The starting design is a nanobody set against a VapC family toxin from Eubacteriales, part of a type II toxin-antitoxin system. All structures and binding effects here are predictions from modelled interfaces, with nothing measured.

Target: MCLDNNIEIVTSTITVEEYLVFPYASGRMEFADNFKRFIAYINIQVIEIDCEIAEQAAKIRGKFKHFKAMDSLQIAEAKVSKCDMFFTNDKQLKQEKELPCMTMDDL

Starting nanobody: QVQLQESGGGLVQAGGSLRLSCKASGITLSNYIVTWYRQAPGKERELVALIFPSGRTITVDSVKGRFTISRDNVQNTVYLEMNNLKPEDTAVYYCNAYNPRINREYWGQGTQVTVSS

The predicted pose of the binder on its target:
Amino acid sequence: MCLDNNIEIVTSTITVEEYLVFPYASGRMEFADNFKRFIAYINIQVIEIDCEIAEQAAKIRGKFKHFKAMDSLQIAEAKVSKCDMFFTNDKQLKQEKELPCMTMDDL
Amino acid sequence: QVQLQESGGGLVQAGGSLRLSCKASGITLSNYIVTWYRQAPGKERELVALIFPSGRTITVDSVKGRFTISRDNVQNTVYLEMNNLKPEDTAVYYCNAYNPRINREYWGQGTQVTVSS
Repeated sequence: MCLDNNIEIVTSTITVEEYLVFPYASGRMEFADNFKRFIAYINIQVIEIDCEIAEQAAKIRGKFKHFKAMDSLQIAEAKVSKCDMFFTNDKQLKQEKELPCMTMDDL
Repeated sequence: QVQLQESGGGLVQAGGSLRLSCKASGITLSNYIVTWYRQAPGKERELVALIFPSGRTITVDSVKGRFTISRDNVQNTVYLEMNNLKPEDTAVYYCNAYNPRINREYWGQGTQVTVSS
């Protein structure tokens, strides 16, 4: 069963990598399977980092030199996708008032 | 045995208000993503609003500003407060609870909402 097509929830391939580290490091692959089922159930769109996103991330880092590369890439993905909700593993991104972010703690 | 029981539906005139309830037994709703769906005759079931265990909510654009989803953890109940109701809101409203950590999903039987002009 998937959530309705009227809501766009988006995540980064960065988030996929970050979440999958523990299953691979621990051998607990049931967590990877559960993550995959969650992605499918919520109908989360996994967005790759393409040249448009990379350029937007560069603009962000050019203006705000203290942002790290991974932060600026995720911010750029959220902005370019114009999503209703952006799923991230970075709890500090939830504090960005201009980004509608959620994390695993929300689950 | 897990059960979700919707209530609060009925007949209301356009511009009116209703509050739907989804009361659970056998599970703790605050551990579940709880979603209100609706289905009008001859149409596909569609999402209306949802609430995550954290309390974060999403409401679809067609009802944003008119419908509010909320949860009362003491009563183990999720609500859908519906204001400024329109004839197009007429549907059977269903409650769904899903916990992705254990892959468990439950449905209520639905409650009818009818909005007359």

Residues are numbered sequentially along each chain. The nanobody's CDR2 lies against the target's C-terminal stretch, M102 to L107, and reaches I7 and M85. CDR3 meets the helix bearing target F38 and Y41, while framework residues cover the target's N-terminus. This design is the first incumbent, the best so far, against which variants are judged.

## Around the target's tail

Problem: Binder I33, F52 and P53 touch target L107, F52 also touches M102, and binder P100 rests on F38. Could I33→Y, F52→Y, P53→K and P100→K cost the binder some predicted grip?

Solution: Yes, the modelled grip loosens, and no reliable pose emerges. Four polar groups arriving around a greasy patch may be too many.

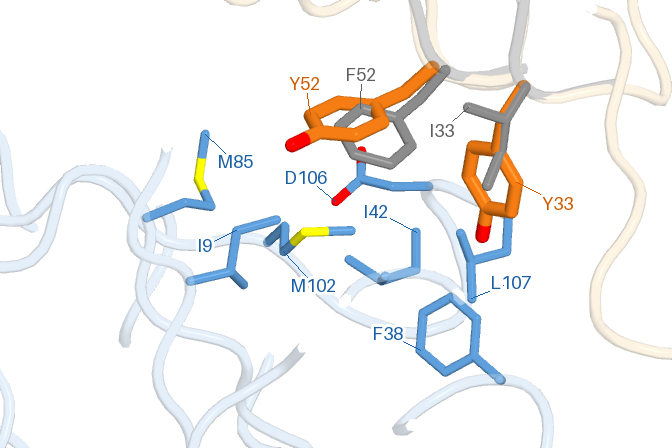
F52→Y and I33→Y on the earlier pose near target F38, M102 and L107, with old side chains gray, new ones orange and target residues blue. The close-ups each come from a single predicted structure, whose polar contacts are dashed; a bond that most other predictions lack is treated as absent in the text.

## Neighbours in CDR2

Problem: Binder F52 and P53 share target L107. Do F52→V and P53→R leave predicted affinity intact?

Solution: Yes, it is about the same, and the incumbent stays. V52 still reaches target M102 and L107, and R53 hydrogen-bonds to the backbone of D105 and D106. Those gains may be offset as binder R101 loses its bond to M104 and binder D61 nears the like-charged D84.

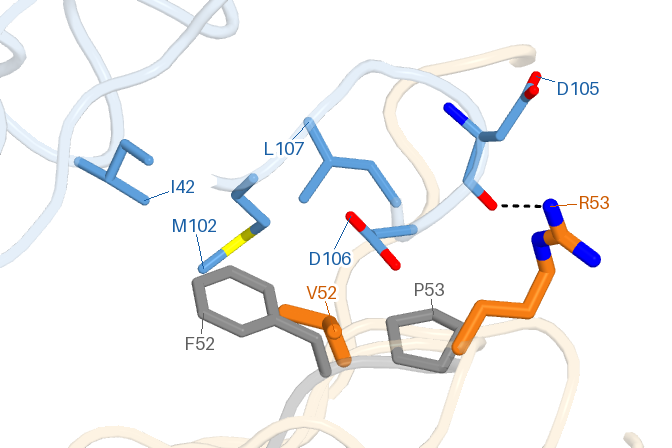
F52→V and P53→R beside target M102, D105, D106 and L107.

## Charges in CDR3

Problem: Binder N103 grazes target R37, and binder E105 hydrogen-bonds to Y41. Should we expect N103→D and E105→K to preserve binding or change it?

Solution: Change it, for the worse, in the model. Lysine cannot accept a hydrogen bond as glutamate does, but with no dependable pose the cause stays open.

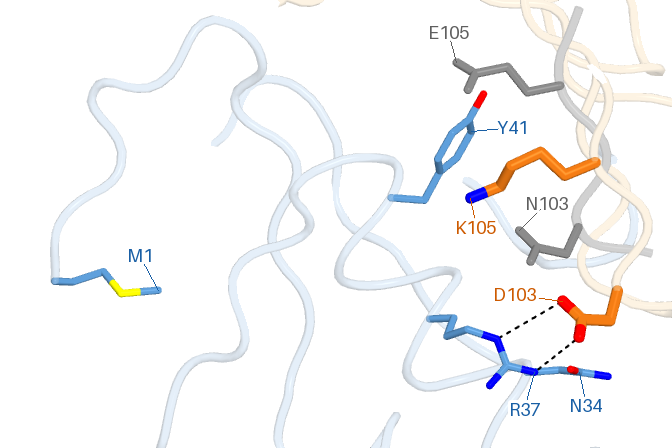
N103→D and E105→K near target R37 and Y41.

## A serine and a tyrosine

Problem: Binder S54 hydrogen-bonds to target D106, and binder Y98 lies against Y41. S54→T with Y98→K would impair predicted recognition. True?

Solution: True, and the pose becomes uncertain. Giving up packing between two aromatic residues is one plausible cost.

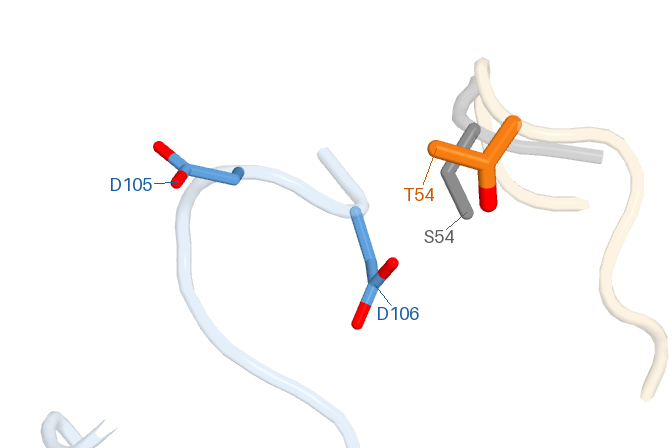
S54→T beside target D105 and D106.

## Rings at 33 and 54

Problem: Binder I33 touches target L107, and binder S54 bonds to D106. Would you keep the I33→F, S54→Y variant or drop it?

Solution: Drop it; predicted binding suffers. No convincing pose results, perhaps because two rigid rings crowd the target's tail.

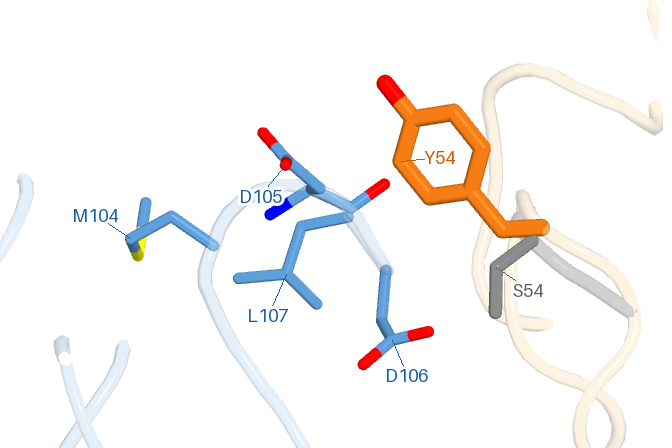
S54→Y on the earlier pose, near target D105, D106 and L107.

## Hydroxyls in CDR2

Problem: Binder L50 contacts target L3, and binder F52 contacts M102 and L107. With L50→S and F52→Y, is binding predicted to be tighter or looser?

Solution: Looser, with no settled pose. Both substitutions put hydroxyls against nonpolar surface, where they may lack partners.

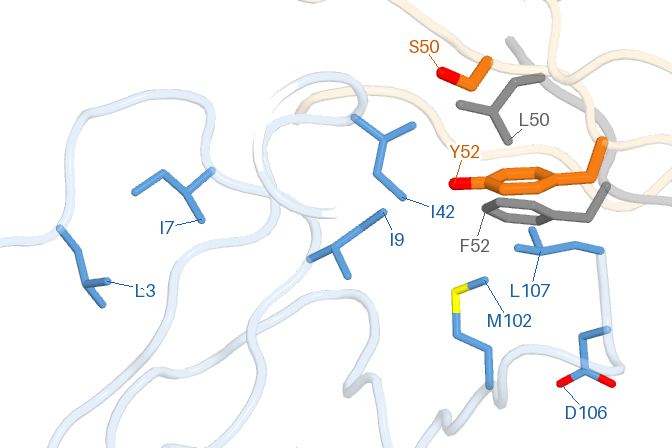
L50→S and F52→Y near target L3, M102 and L107.

## Alanine and arginine

Problem: Binder I58 sits on target I7 and M85, while binder N103 brushes R37. Could I58→A and N103→R weaken the modelled grip?

Solution: Yes, it weakens, and the placement is unreliable. Alanine probably leaves a gap, and the new arginine may repel target R37.

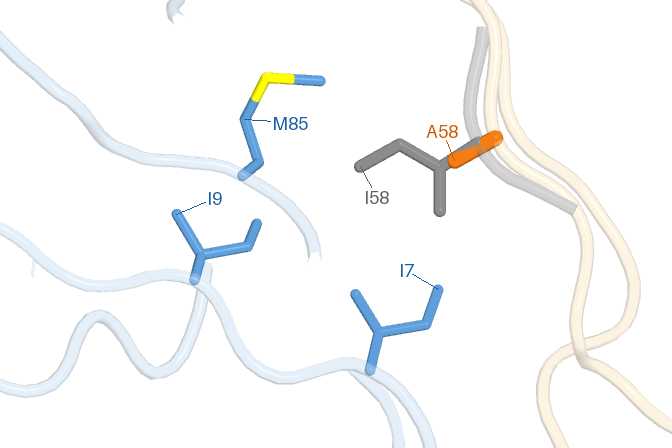
I58→A on the earlier pose, by target I7, I9 and M85.

## Beside target M85

Problem: Binder R56 touches target M85, bonds to the C101 backbone and lies near the like-charged K94; binder I58 covers I7 and M85. Do R56→Y and I58→M leave predicted affinity intact?

Solution: No, it drops. Without a trustworthy pose, there are no contacts to explain why.

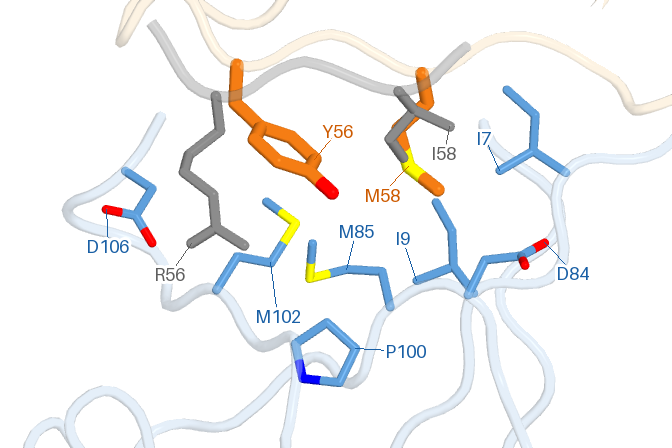
R56→Y and I58→M near target I7, M85 and M102.

## Across all three loops

Problem: Binder I33 and F52 touch target L107, R56 bonds to target C101, and N103 skims target R37. Should I33→Y, F52→Y, R56→L and N103→F preserve predicted binding or change it?

Solution: Change it, for the worse, leaving no credible pose. All three variants containing Y52 have lost, though it never appears alone.

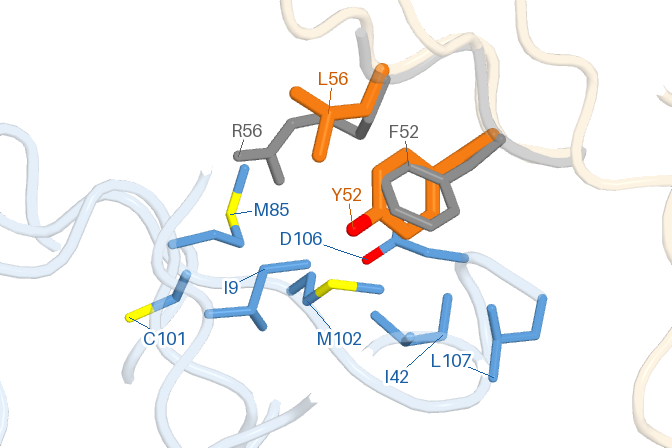
R56→L and F52→Y on the earlier pose, near target M85, M102 and L107.

## Glutamate and isoleucine

Problem: Binder I58 covers target I7 and M85, and binder R101 bonds to the backbone of M104 and L107. I58→E with R101→I would impair modelled recognition. True?

Solution: True; the model cannot place the binder with confidence. Burying a carboxylate against I7 and M85 is probably costly.

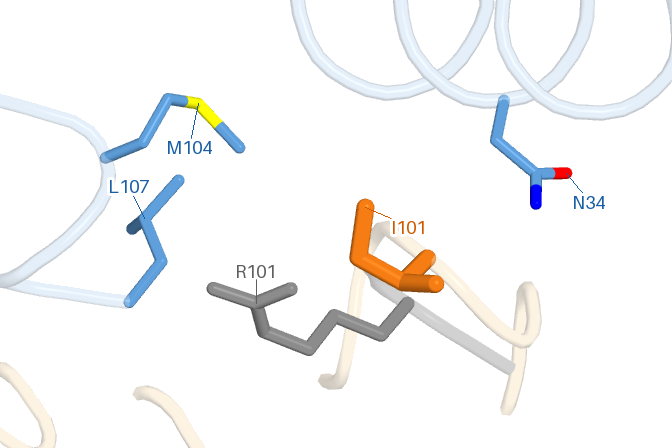
R101→I on the earlier pose, near target N34, M104 and L107.

## Glycine and tyrosine

Problem: Binder S54 and R101 both hydrogen-bond to the target's tail. Would you keep or drop S54→G with R101→Y?

Solution: Drop it; computed binding suffers and the pose is in doubt. The pair may remove two anchors without supplying a replacement.

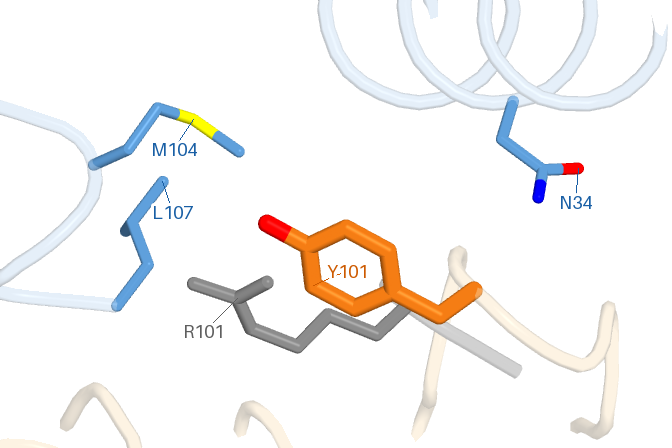
R101→Y near target N34, M104 and L107.

## Two prolines and their neighbours

Problem: Binder P53 and P100 touch target L107 and F38 respectively, while binder S54 and R101 bond to the tail. Do P53→M, S54→K, P100→F and R101→K give tighter or looser predicted binding?

Solution: Far tighter, and this variant becomes the incumbent. F100 spans target N34, R37, F38, M104 and L107, and its backbone bonds to R37. M53 keeps L107, K54 bonds to the D105 backbone, and K101 rests on N34. Binder I33 and F52 gain F38, and F52 also gains I42, although binder E105 loses its bond to Y41. Broader hydrophobic packing is the likely benefit, but the four substitutions share the credit.

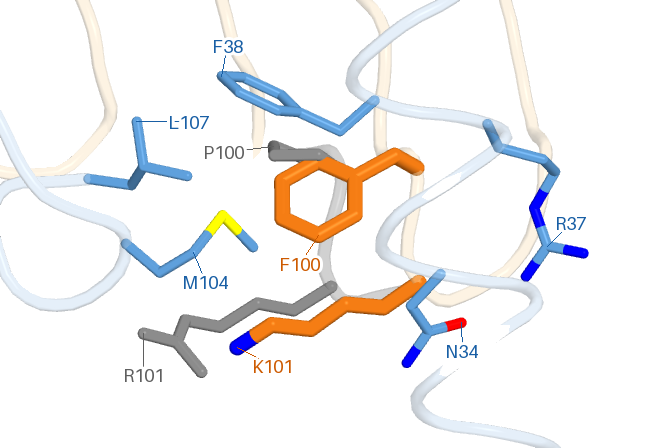
P100→F and R101→K among target N34, R37, F38, M104 and L107.

## Positions 52 and 54

Problem: Binder F52 now contacts target F38, I42, M102 and L107, and binder K54 bonds to D105. Could F52→G and K54→R cost predicted grip?

Solution: Yes, a great deal, and no reliable pose remains. Valine was tolerated at 52 in an earlier pairing, but glycine has no side chain and probably leaves a hydrophobic cavity.

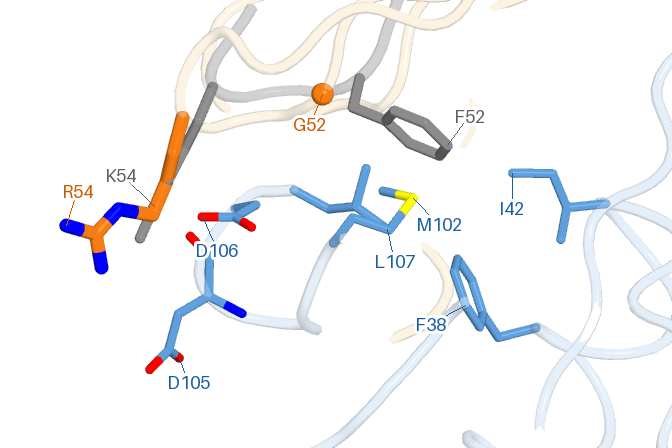
F52→G and K54→R near target F38, I42, D105 and L107.

## Two branched side chains

Problem: Binder T35 only grazes target L3 and Y41. Binder R56 touches M85 and M102, bonds to C101 and now forms a salt bridge with D106. Do T35→V and R56→I leave predicted affinity intact?

Solution: No, it actually increases, giving a new incumbent. V35 settles on target L3, and I56 on M102 and D106. Nonpolar contact seems to outweigh the lost salt bridge, which water may already have weakened.

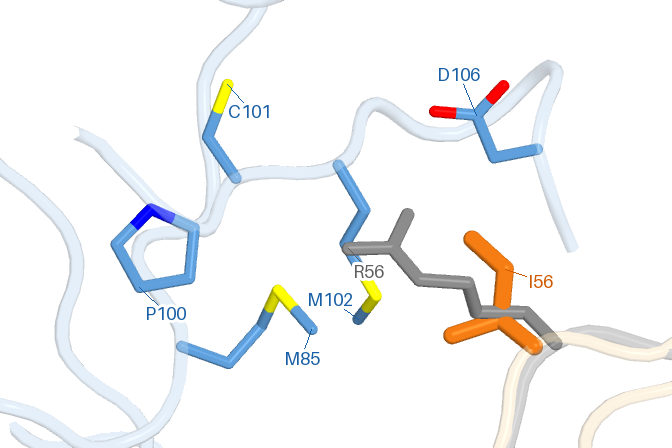
R56→I near target M85, M102 and D106.

## Facing target R37

Problem: Binder F100 and N103 both contact target R37, with F100 also bonding to it through the backbone. Should F100→Y and N103→H preserve modelled binding or change it?

Solution: Change it, for the worse. H103 still touches R37, but Y100 loses both its packing and its bond there. The added hydroxyl may shift the ring.

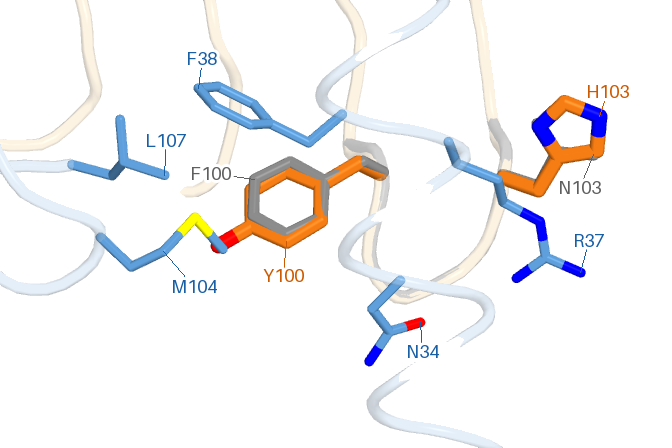
F100→Y and N103→H by target R37, F38 and M104.

## Leucine and asparagine

Problem: Binder M53 rests on target L107, and binder K101 now only brushes N34 and R37. M53→L with K101→N would impair predicted recognition. True?

Solution: True, and severely. L53 hardly reaches L107, N101 makes no lasting contact, and binder F100 lets go of R37. The longer side chains may help hold both loops in place.

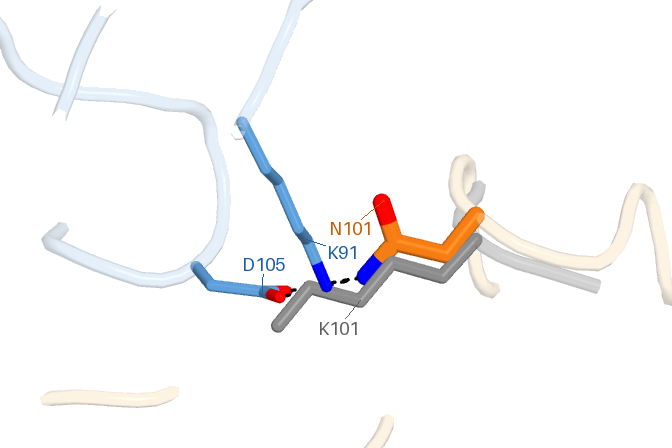
K101→N with the old binder laid onto the new pose, alongside target K91 and D105.

## Positions 56 and 58

Problem: Binder I56 touches target M102 and D106, and binder I58 touches I7, I9 and M85. Would you keep or drop I56→Y with I58→M?

Solution: Keep it; predicted binding improves, making this the incumbent. Y56 lies on target M102 and L107, M58 adds D84, and binder K54 packs against D105. That apparently outweighs lost contacts, including binder F52 with M102 and F100 with L107. The same two residues lost in the starting design, so their value seems to depend on the intervening substitutions.

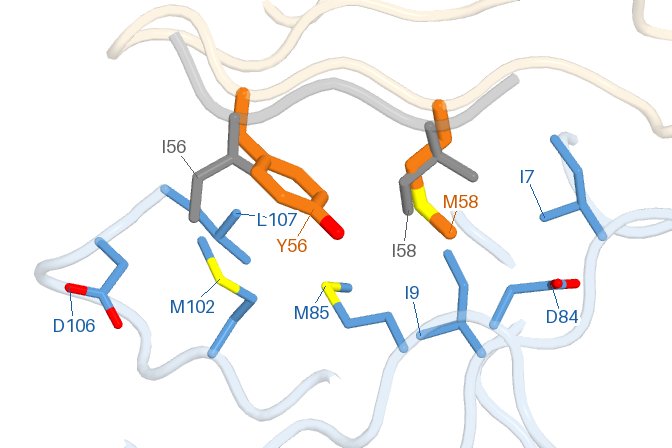
I56→Y and I58→M against target I7, M85, M102 and L107.

## What the target wants

The best design is this last incumbent, predicted to bind far better than the start and with a confidently modelled interface. It carries T35→V, P53→M, S54→K, R56→Y, I58→M, P100→F and R101→K.

Final nanobody: QVQLQESGGGLVQAGGSLRLSCKASGITLSNYIVVWYRQAPGKERELVALIFMKGYTMTVDSVKGRFTISRDNVQNTVYLEMNNLKPEDTAVYYCNAYNFKINREYWGQGTQVTVSS

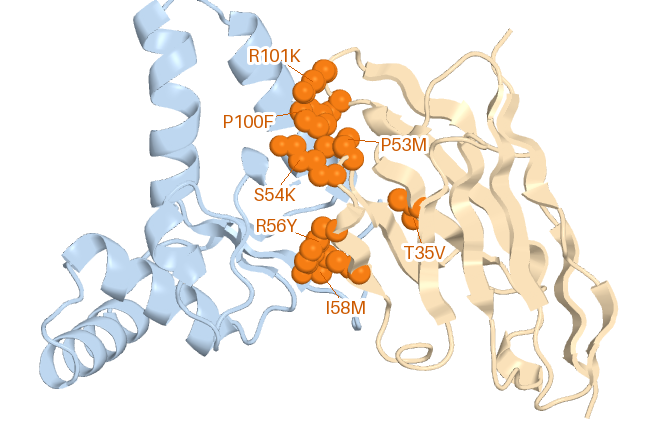
The final complex, with the target pale blue, the binder pale orange and changed side chains as orange spheres.

The predictions favor hydrophobic cover for target F38, I42, M102 and L107, supplied by binder F52, M53, Y56 and F100. They also favor nonpolar side chains at binder 58, over target I7, I9 and M85, and at 33 and 35, which join Y98 and a hydrogen bond from N96 around target Y41. Long lysines appear to suit the edges, with binder K54 at the target's acidic tail and K101 by N34, while the backbone bond from binder F100 to R37 looks worth preserving.

The predictions disfavor stripping the side chain at binder 52 or 58, shortening 53 and 101 together, and adding charge or hydroxyls at 52, 58 or 100. Every substitution was tested in company, so these preferences rest on combinations, and a pair that loses in one design can win in another.